A phenylalanine on a helix, beside a β-strand whose backbone is available for pairing, marks the binding site on the uncharacterized protein aq_1211 from Aquifex aeolicus. An 86-residue minibinder against this site was varied through successive mutants, each made from and compared with the best design so far, the incumbent. All structures and outcomes were computed rather than measured, with a score for the predicted interface deciding each comparison.

Target sequence: MELLREFLRNYGERFKEELENLVKKYVQGEEDVVLLKMDERCLILPFLNVGDFFYMKARELTEPVKLEVLQKRDSEVLARAISYEETYIEKRQHVRVQPDKPIPVYIKEKDTVGSILDISVGGIGVFLKEKVVEPEEVVTLEFELEGEEIKTKGECRYTIPYRAGYRAGFKFVDLSTRYENIIGRYVMKRQMEILKELKESMI

Starting binder sequence: SPFDTEVEVEQDGNRVTITIIVDDNKYIVRIEYNPDTDTVDVEAEDPNNEILTVIVLVKGDQIRVVLILLRVDGELVPILVPIPPQ

Predicted structure:
């Protein structure tokens, strides 16, 4: 009995690490399919069957994730997250670039600061720790590109789980020509930096 | 060595409240399943942030099993809670 308890304790720790890693990969958009390795000592494994749905709320997640059991073996379950990405991913018409340094963005109506994940002349993708915006909400976005202040309205197109928070997609609303030019120059500069870096790696 | 563990379950339809006592520590987990939107909401009273994961199995639009994973004093404590059908 003491050996069994010690064994379950050690496997519980490994199970927790594997679960947290898979949840982080899902939040980061790296995986649509999640392998849950739940050995025969995992207490919930006997209750899971192929085609079952379950919900997982991990401490690092702000909301539960729905999963479907795809395959069950003696000591493990393969499950997939039910698709949040296809519902929330907007087709893009503009070149998007990742900033070379972190760029904070202030959402005025929510008194919240996020981090810009990517930017185009059409909009920005933002990381948020909390779900403070919903699709179709229009907010005021305030951020700085290389010393140039930008204050413009953005419509939230989607908010999906991402890392230990959310990824919110904003489409700019009534973007001024001045701001469009500032963003366009930044995007072009970033594209040229990436191309220069690629050329240097070829030499 | 095992912890002294007490578990109390209160169920009101698709709302389940689980009270857990591990030694002298008290945890409350509140779960609601909404079959109309197919969503689960999980709230917890966990002042030391020791609940690592809550897994909710739903069958036939009812909560059937809850697994709560705690870390108490560096030890992982799994709490399995079967929910009787309504």
């Amino acid at each position: 009995m003491e050996l069994l308890r010690e064994f379950l304790r050690n496997y519980g720790e490994r199970f927790k690490e594997e679960l947290e890693n898979l949840v982080k990969k899902y939040v980061q958009g790296e995986e649509d399919v999640v392998l849950l390795k739940m050995d025969e000592r995992c207490l919930i494994l006997p209750f899971l069957n192929v085609g079952d749905f379950f919900y997982m709320k991990a401490r690092e997640l702000t909301e539960p994730v729905k999963l479907e059991v795809l395959q069950k073996r003696d000591s493990e379950v393969l499950a997939r997250a039910i698709s949040y990405e296809e519902t929330y991913i907007e087709k893009r018409q503009h070149v998007r670039v990742q900033p070379d340094k972190p760029i904070p963005v202030y959402i005025k109506e929510k008194d919240t600061v996020g981090s810009i994940l990517d930017i185009s002349v059409g909009g920005i993708g933002v990381f948020l720790k909390e779900k403070v915006v919903e699709p179709e909400e229009v907010v005021t976005l305030e951020f700085e590109l290389e010393g140039e202040e930008i204050k413009t309205k953005g419509e939230c197109r989607y908010t999906i789980p991402y890392r230990a928070g959310y990824r919110a997609g904003f489409k700019f609303v009534d973007l001024s020509t001045r701001y469009e030019n500032i963003i366009g120059r930044y995007v072009m500069k970033r594209q040229m930096e990436i191309l220069k870096e690629l050329k240097e790696s070829m030499i | 060595s095992p912890f002294d563990t007490e578990v109390e379950v209160e169920q009101d339809g698709n709302r389940v409240t689980i009270t857990i006592i591990v030694d002298d520590n008290k945890y409350i987990v509140r779960i609601e399943y909404n079959p109309d939107t197919d969503t689960v909401d999980v709230e917890a009273e966990d002042p030391n942030n020791e609940i690592l994961t809550v897994i909710v199995l739903v069958k036939g639009d009812q909560i059937r099993v809850v697994l709560i994973l705690l870390r108490v004093d560096g030890e992982l404590v799994p709490i399995l809670v079967p929910i009787p059908p309504q």

Initially, the binder's fifth strand paired through Leu52, Val54 and Val56 with the backbone of target Arg59, Lys57 and Tyr55. Binder Ile55, Leu57, Val65, Leu67, Pro78 and Leu80 covered a hydrophobic patch comprising target Leu43, Ile44, Leu48 and that phenylalanine, Phe47.

## Mutant 1: T53E/V54I

Predicted binding was stronger with T53E/V54I, which became the incumbent. On strand 5, binder Thr53 had rested against target Met56, whereas Glu53 formed a salt bridge with target Arg41. Ile54 retained the backbone pairing with target Lys57. The new charge pair may have helped, although neither substitution was tested alone.

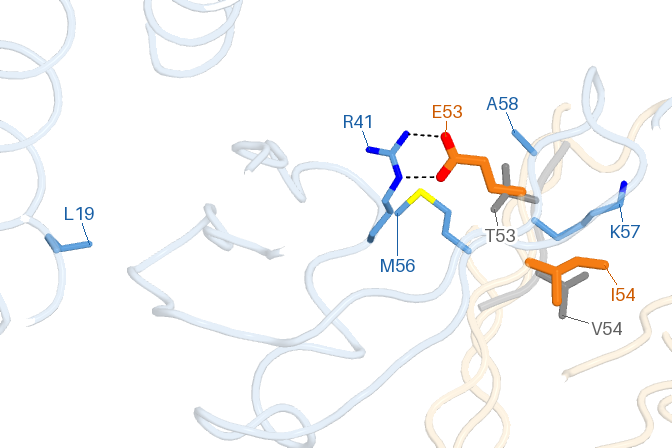
T53E/V54I near target Arg41, Met56 and Lys57, with old side chains gray, new ones orange and target residues blue. Each close-up shows one of several predicted models, with close polar atoms joined by dashes; the text follows the consensus of the predictions, so the two can differ.

## Mutant 2: D38G/L67Q/L76Y

With D38G/L67Q/L76Y, computed binding went up, and all three substitutions were carried forward. On strand 6, Leu67 had leaned on target Arg41 and Ile44; Gln67 hydrogen-bonded to the backbone of target Arg41, Leu43 and Ile44. An amide can satisfy a loop's exposed peptide groups as leucine cannot, a plausible but unisolated contribution. Gly38, on strand 4, gave up a salt bridge with target Lys66 but bonded through its backbone to that residue and Tyr55. Tyr76, on strand 7, met target Arg41 instead of Glu40, while binder Glu53 switched to target Lys199.

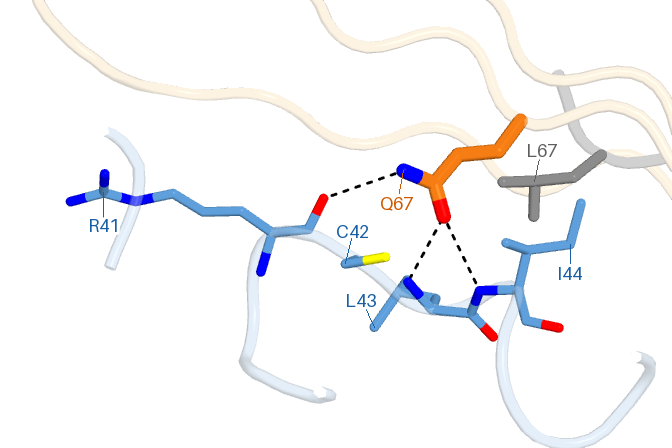
L67Q beside target Arg41, Cys42, Leu43 and Ile44.

## Mutant 3: K59W/L69F

K59W/L69F was inferior to the incumbent by the score. Trp59, on strand 5, exchanged a salt bridge with target Asp52 for a hydrogen bond and contact with target Phe47. Phe69 reached target Arg41, which binder Tyr76 ceased to touch. The bulkier rings may have disturbed neighbouring packing.

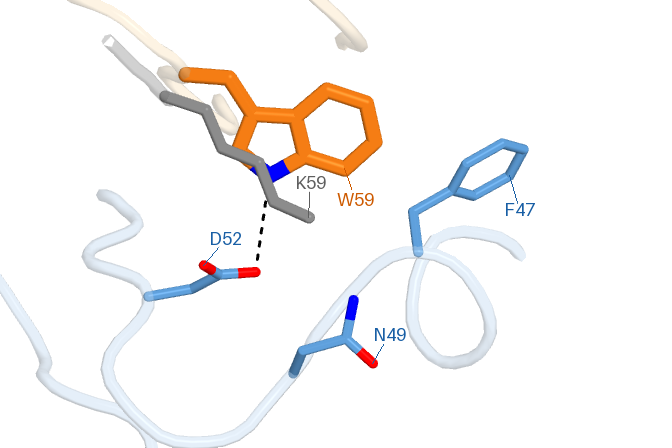
K59W with target Phe47, Asn49 and Asp52.

## Mutant 4: N25R/N49G/G60D

N25R/N49G/G60D left predicted binding about the same and was not kept. Binder positions 25 and 60 had no lasting target contact before or after. In the loop, Gly49 lost the asparagine's packing against target Arg59 but kept the backbone hydrogen bond, suggesting that the side chain was dispensable.

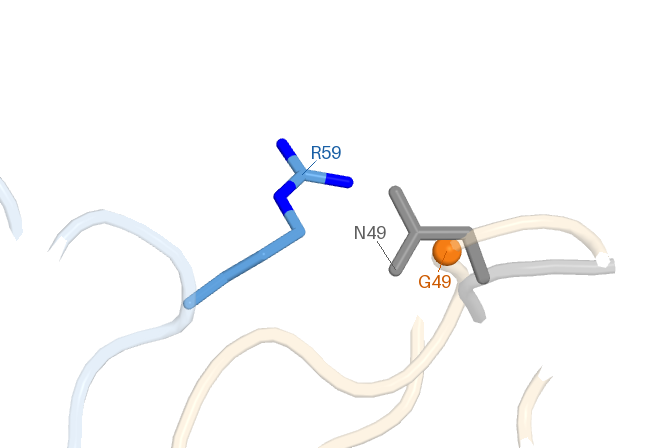
N49G next to target Arg59.

## Mutant 5: V56F/L69M/Y76S

The score did not separate V56F/L69M/Y76S from the incumbent, which stayed. Phe56 added side-chain contact with target Tyr55 to the existing backbone pairing. Met69 touched target Arg41 instead of Met202, and Ser76 still reached Arg41. Binder Gly38 lost its hydrogen bonds to the target, so gains and losses may have cancelled.

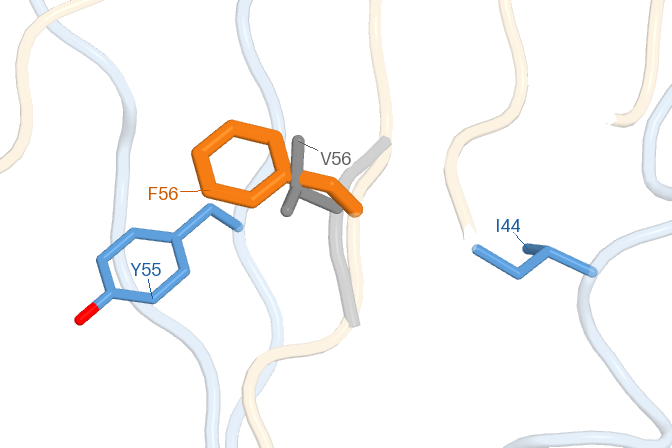
V56F with target Ile44 and Tyr55.

## Mutant 6: K26E/G38D/Y76E

Computed binding went down with K26E/G38D/Y76E. Asp38 restored the salt bridge to target Lys66, Glu76 added one to target Arg41 where tyrosine had only packed, and binder position 26 remained off the interface. These contacts do not explain the decline, though exposed salt bridges often barely repay the cost of displacing water.

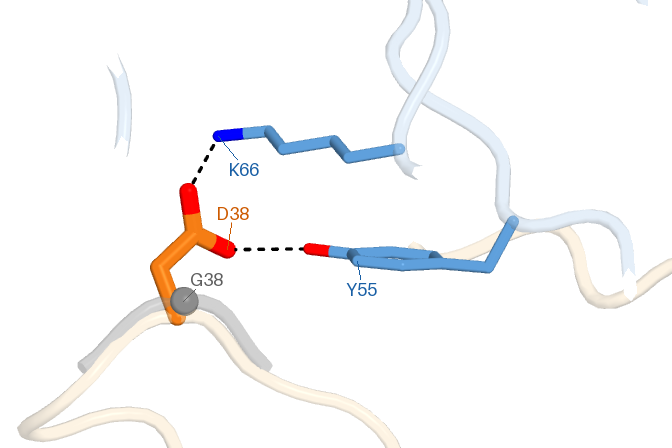
G38D beside target Tyr55 and Lys66.

## Mutant 7: V42L/L52D/V58M

V42L/L52D/V58M gave weaker predicted binding. Binder Asp52 formed a salt bridge with target Arg59 but lost the backbone pairing that leucine had made there. Leu42 added target Pro64 to its contact with Lys57, and Met58 kept the valine's contacts. Fraying at the end of the paired strand is a possible cause.

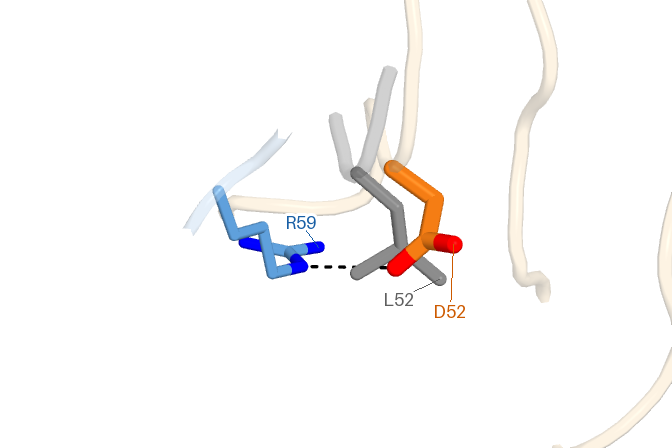
L52D next to target Arg59.

## Mutant 8: L52M/L57Q/P78I

By the score, L52M/L57Q/P78I was far inferior, and the binder could no longer be placed reliably. In the incumbent, Leu57 had lain against target Phe47, Leu48 and Asp52, Leu52 had paired with target Arg59, and Pro78 had touched target Arg41 and Leu43. A polar amide on the hydrophobic patch is a likely liability, but the other substitutions cannot be excluded.

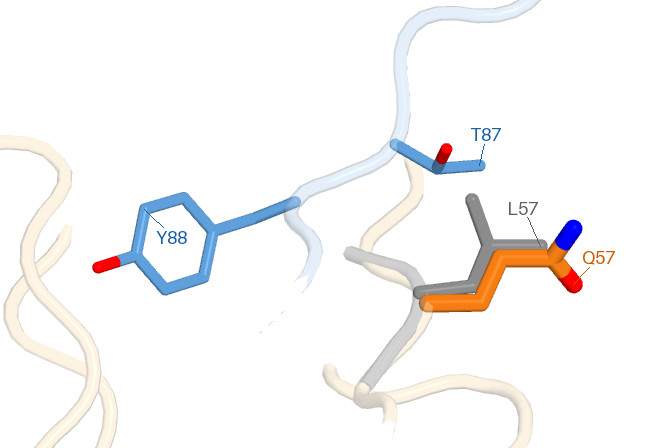
L57Q near target Thr87 and Tyr88, with the old binder laid onto the new pose.

## Mutant 9: L57N/Q67E/Y76W

Predicted binding was much weaker for L57N/Q67E/Y76W, whose pose was too uncertain for contacts to be assigned. Binder position 57 again became polar. Glu67 also lacked the amide hydrogens that glutamine could donate to the target loop, and Trp76 enlarged the ring that had met target Arg41. Any of these could have contributed.

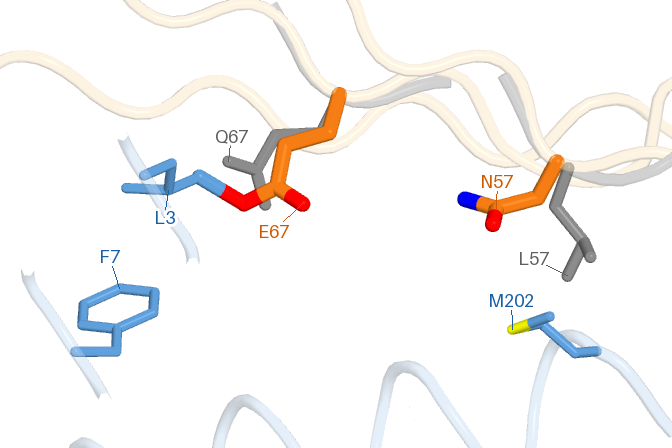
Q67E and L57N with target Leu3, Phe7 and Met202, the old binder superimposed on the new pose.

## Mutant 10: G38D/D41S/N49D

G38D/D41S/N49D made no appreciable difference to computed binding and was set aside. Asp38 and Asp49 gained salt bridges to target Lys66 and Arg59, respectively, while Ser41 removed a negative charge near target Glu63. Better charge matching in this region apparently counted for little.

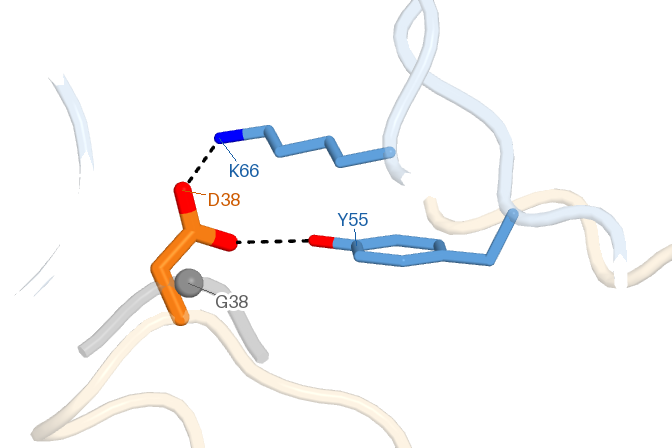
G38D with target Tyr55 and Lys66.

## Mutant 11: I51Y/L57F/K59Y

I51Y/L57F/K59Y scored level with the incumbent and did not replace it. Phe57 kept the leucine's contacts with target Phe47, Leu48 and Asp52, consistent with a need for hydrophobicity more than an exact shape. Tyr59 lost the salt bridge to target Asp52, perhaps offset by new hydrogen bonds from binder Tyr51 to target Lys57 and Arg59.

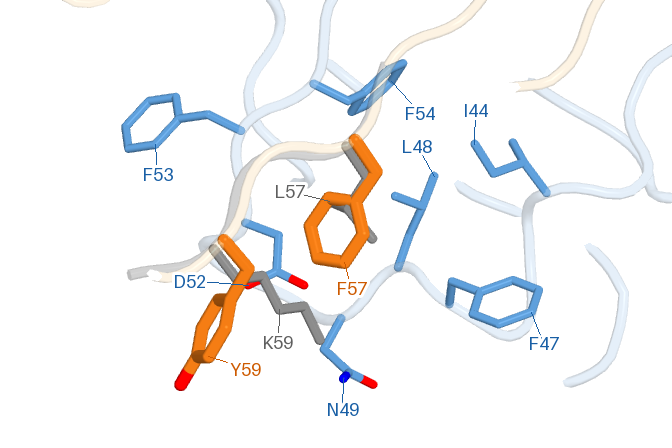
L57F and K59Y among target Phe47, Leu48 and Asp52.

## Mutant 12: N49D/E53T/Y76E

For N49D/E53T/Y76E, predicted binding was weaker. Thr53 lost the glutamate's salt bridge to target Lys199 and only grazed Leu198 on the same helix. New salt bridges from Asp49 to target Arg163 and from Glu76 to target Arg41 did not compensate. The shorter residue 53 may have mattered, but Y76E had also accompanied the decline in mutant 6.

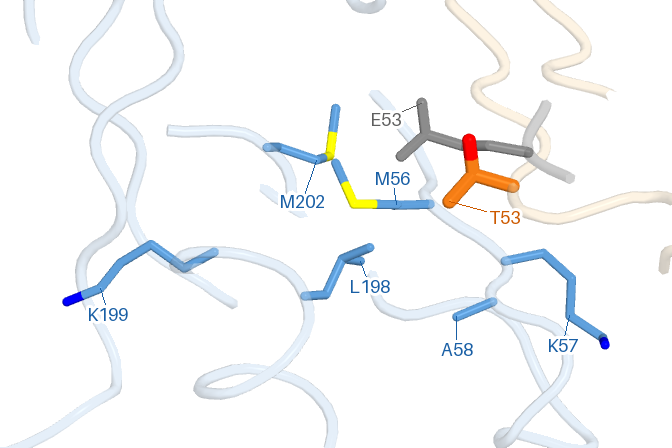
E53T near target Lys57, Leu198 and Lys199.

## Mutant 13: V65F/L80T

Computed binding went down sharply with V65F/L80T. On strand 7, Leu80 had covered target Leu43, Ile44 and Phe47, whereas Thr80 reached only Leu43. Phe65 kept the valine's partners, but binder Gln67 lost its hold on target Ile44. Poorer coverage of the patch, crowding by the new ring, or both could account for the result.

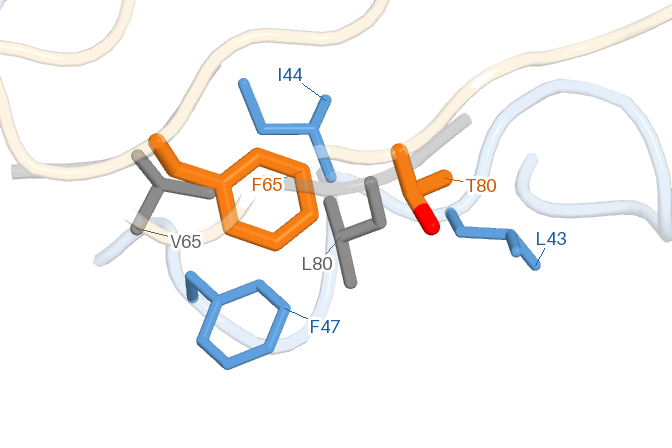
V65F/L80T against target Leu43, Ile44 and Phe47.

## Mutant 14: G38D/E53I

G38D/E53I was slightly inferior by the score. Ile53 traded the salt bridge with target Lys199 for nonpolar contact with target Met56 and Ile203 while keeping Leu198, and Asp38 again paired with target Lys66. Hydrophobic packing may have replaced much of what the glutamate supplied.

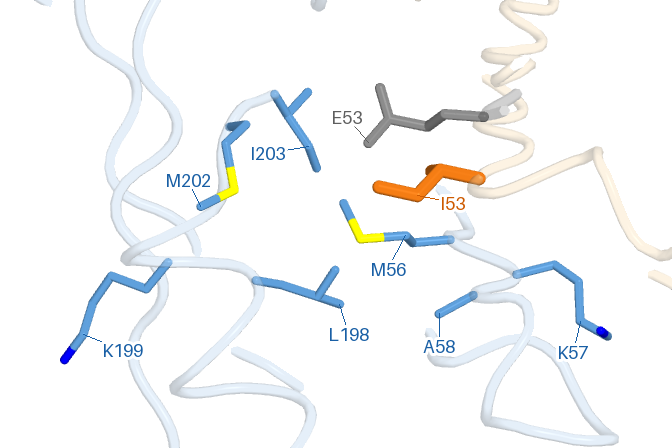
E53I among target Met56, Leu198, Lys199 and Ile203.

## Mutant 15: N25R/G38D/N49D

Predicted binding held steady with N25R/G38D/N49D, and the incumbent was retained. Arg25 stayed clear of the target, Asp49 kept only the backbone hydrogen bond to target Arg59, and Asp38 regained its salt bridge with target Lys66. Once more, that bridge brought no evident advantage.

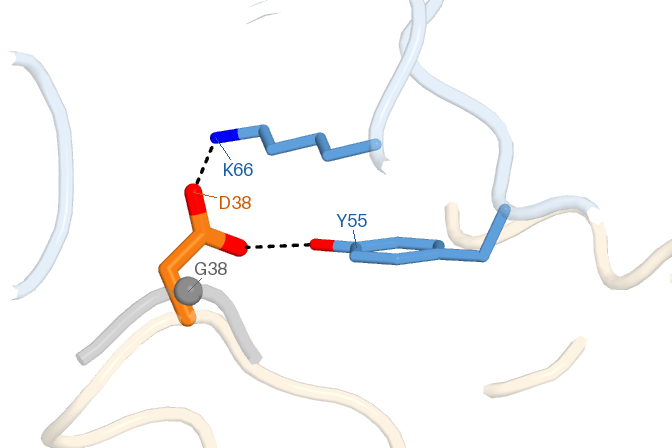
G38D alongside target Tyr55 and Lys66.

## Mutant 16: D4N/Q11R/P82E

D4N/Q11R/P82E made predicted binding slightly stronger and became the incumbent. On strand 7, Glu82 rested against target Phe47, whereas proline had made no persistent contact. Binder positions 4 and 11 remained outside the interface. The glutamate's methylene groups may have extended coverage of the ring, although so small a gain is hard to assign.

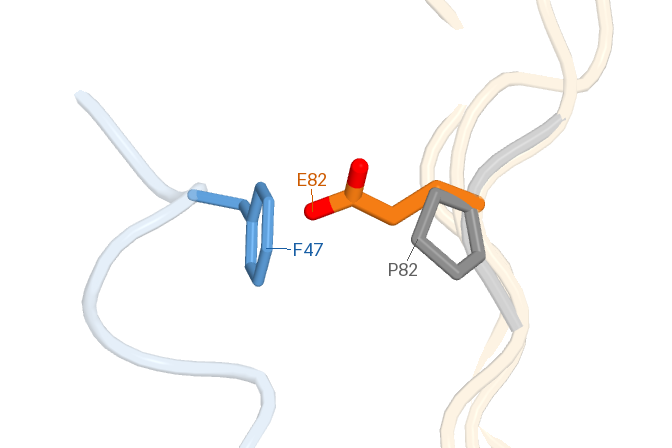
P82E beside target Phe47.

## Mutant 17: T39I/I54Q/L69V

Computed binding was essentially unchanged by T39I/I54Q/L69V, which was not adopted. Gln54 preserved the backbone pairing with target Lys57 and added packing against it. Position 39 shifted from target Tyr84 to Tyr88 and Lys91, and position 69 from target Arg41 to Met202. Binder Leu52 lost its pairing with target Arg59, possibly offsetting any gain.

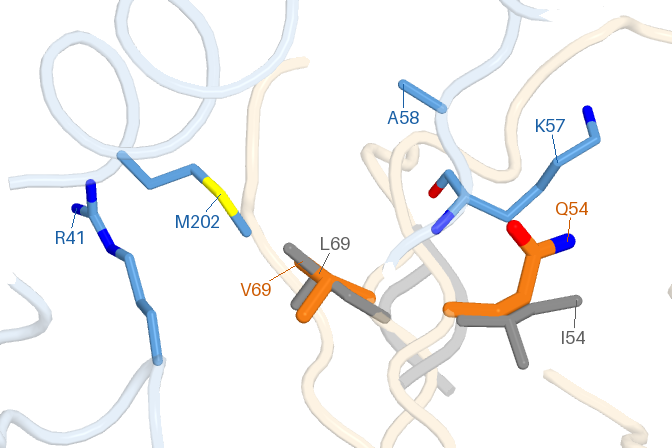
I54Q and L69V with target Arg41, Lys57 and Met202.

## What the target asked of a binder

The best design was mutant 16, which carried D4N/Q11R/D38G/T53E/V54I/L67Q/L76Y/P82E. It was far superior to the starting binder by the score, and its interface was predicted with confidence.

Final binder sequence: SPFNTEVEVERDGNRVTITIIVDDNKYIVRIEYNPDTGTVDVEAEDPNNEILEIIVLVKGDQIRVVQILLRVDGEYVPILVEIPPQ

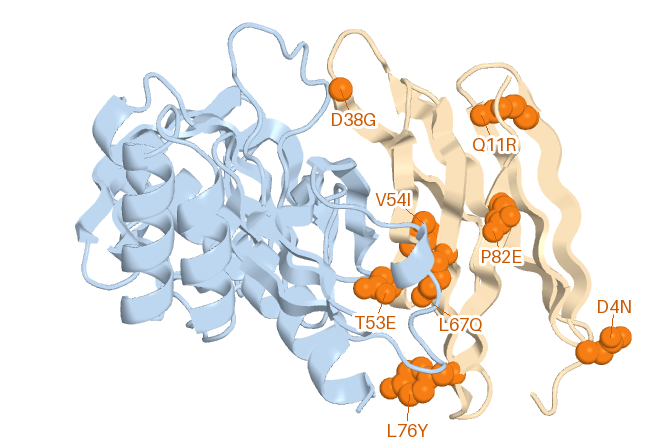
The final complex, with the target pale blue, the binder pale orange and side chains that differ from the start as orange spheres.

Because substitutions came in groups, preferences at single positions remain inferences. The predictions favored intact backbone pairing from binder positions 52, 54 and 56 to the target strand, with latitude in the side chains at 54 and 56. Over target Leu43, Ile44, Phe47 and Leu48, they favored a nonpolar surface: alongside the unvaried Ile55, leucine or phenylalanine at 57, a compact valine at 65 and leucine at 80. Around this core, the preferred designs had glutamine at 67 to bond with the target loop backbone, glutamate at 53 to reach target Lys199, glycine at 38 and tyrosine at 76, with perhaps a small benefit from glutamate at 82.

The largest predicted losses accompanied polar residues at binder position 57 and the combination V65F/L80T, making these the first changes to avoid. Aspartate at 52 and glutamate at 76 appeared only in inferior mutants, and extra salt bridges from 38 or 49 brought no net gain. The predictions thus favored preserving the paired strand and the covered hydrophobic patch over adding further charge pairs around them.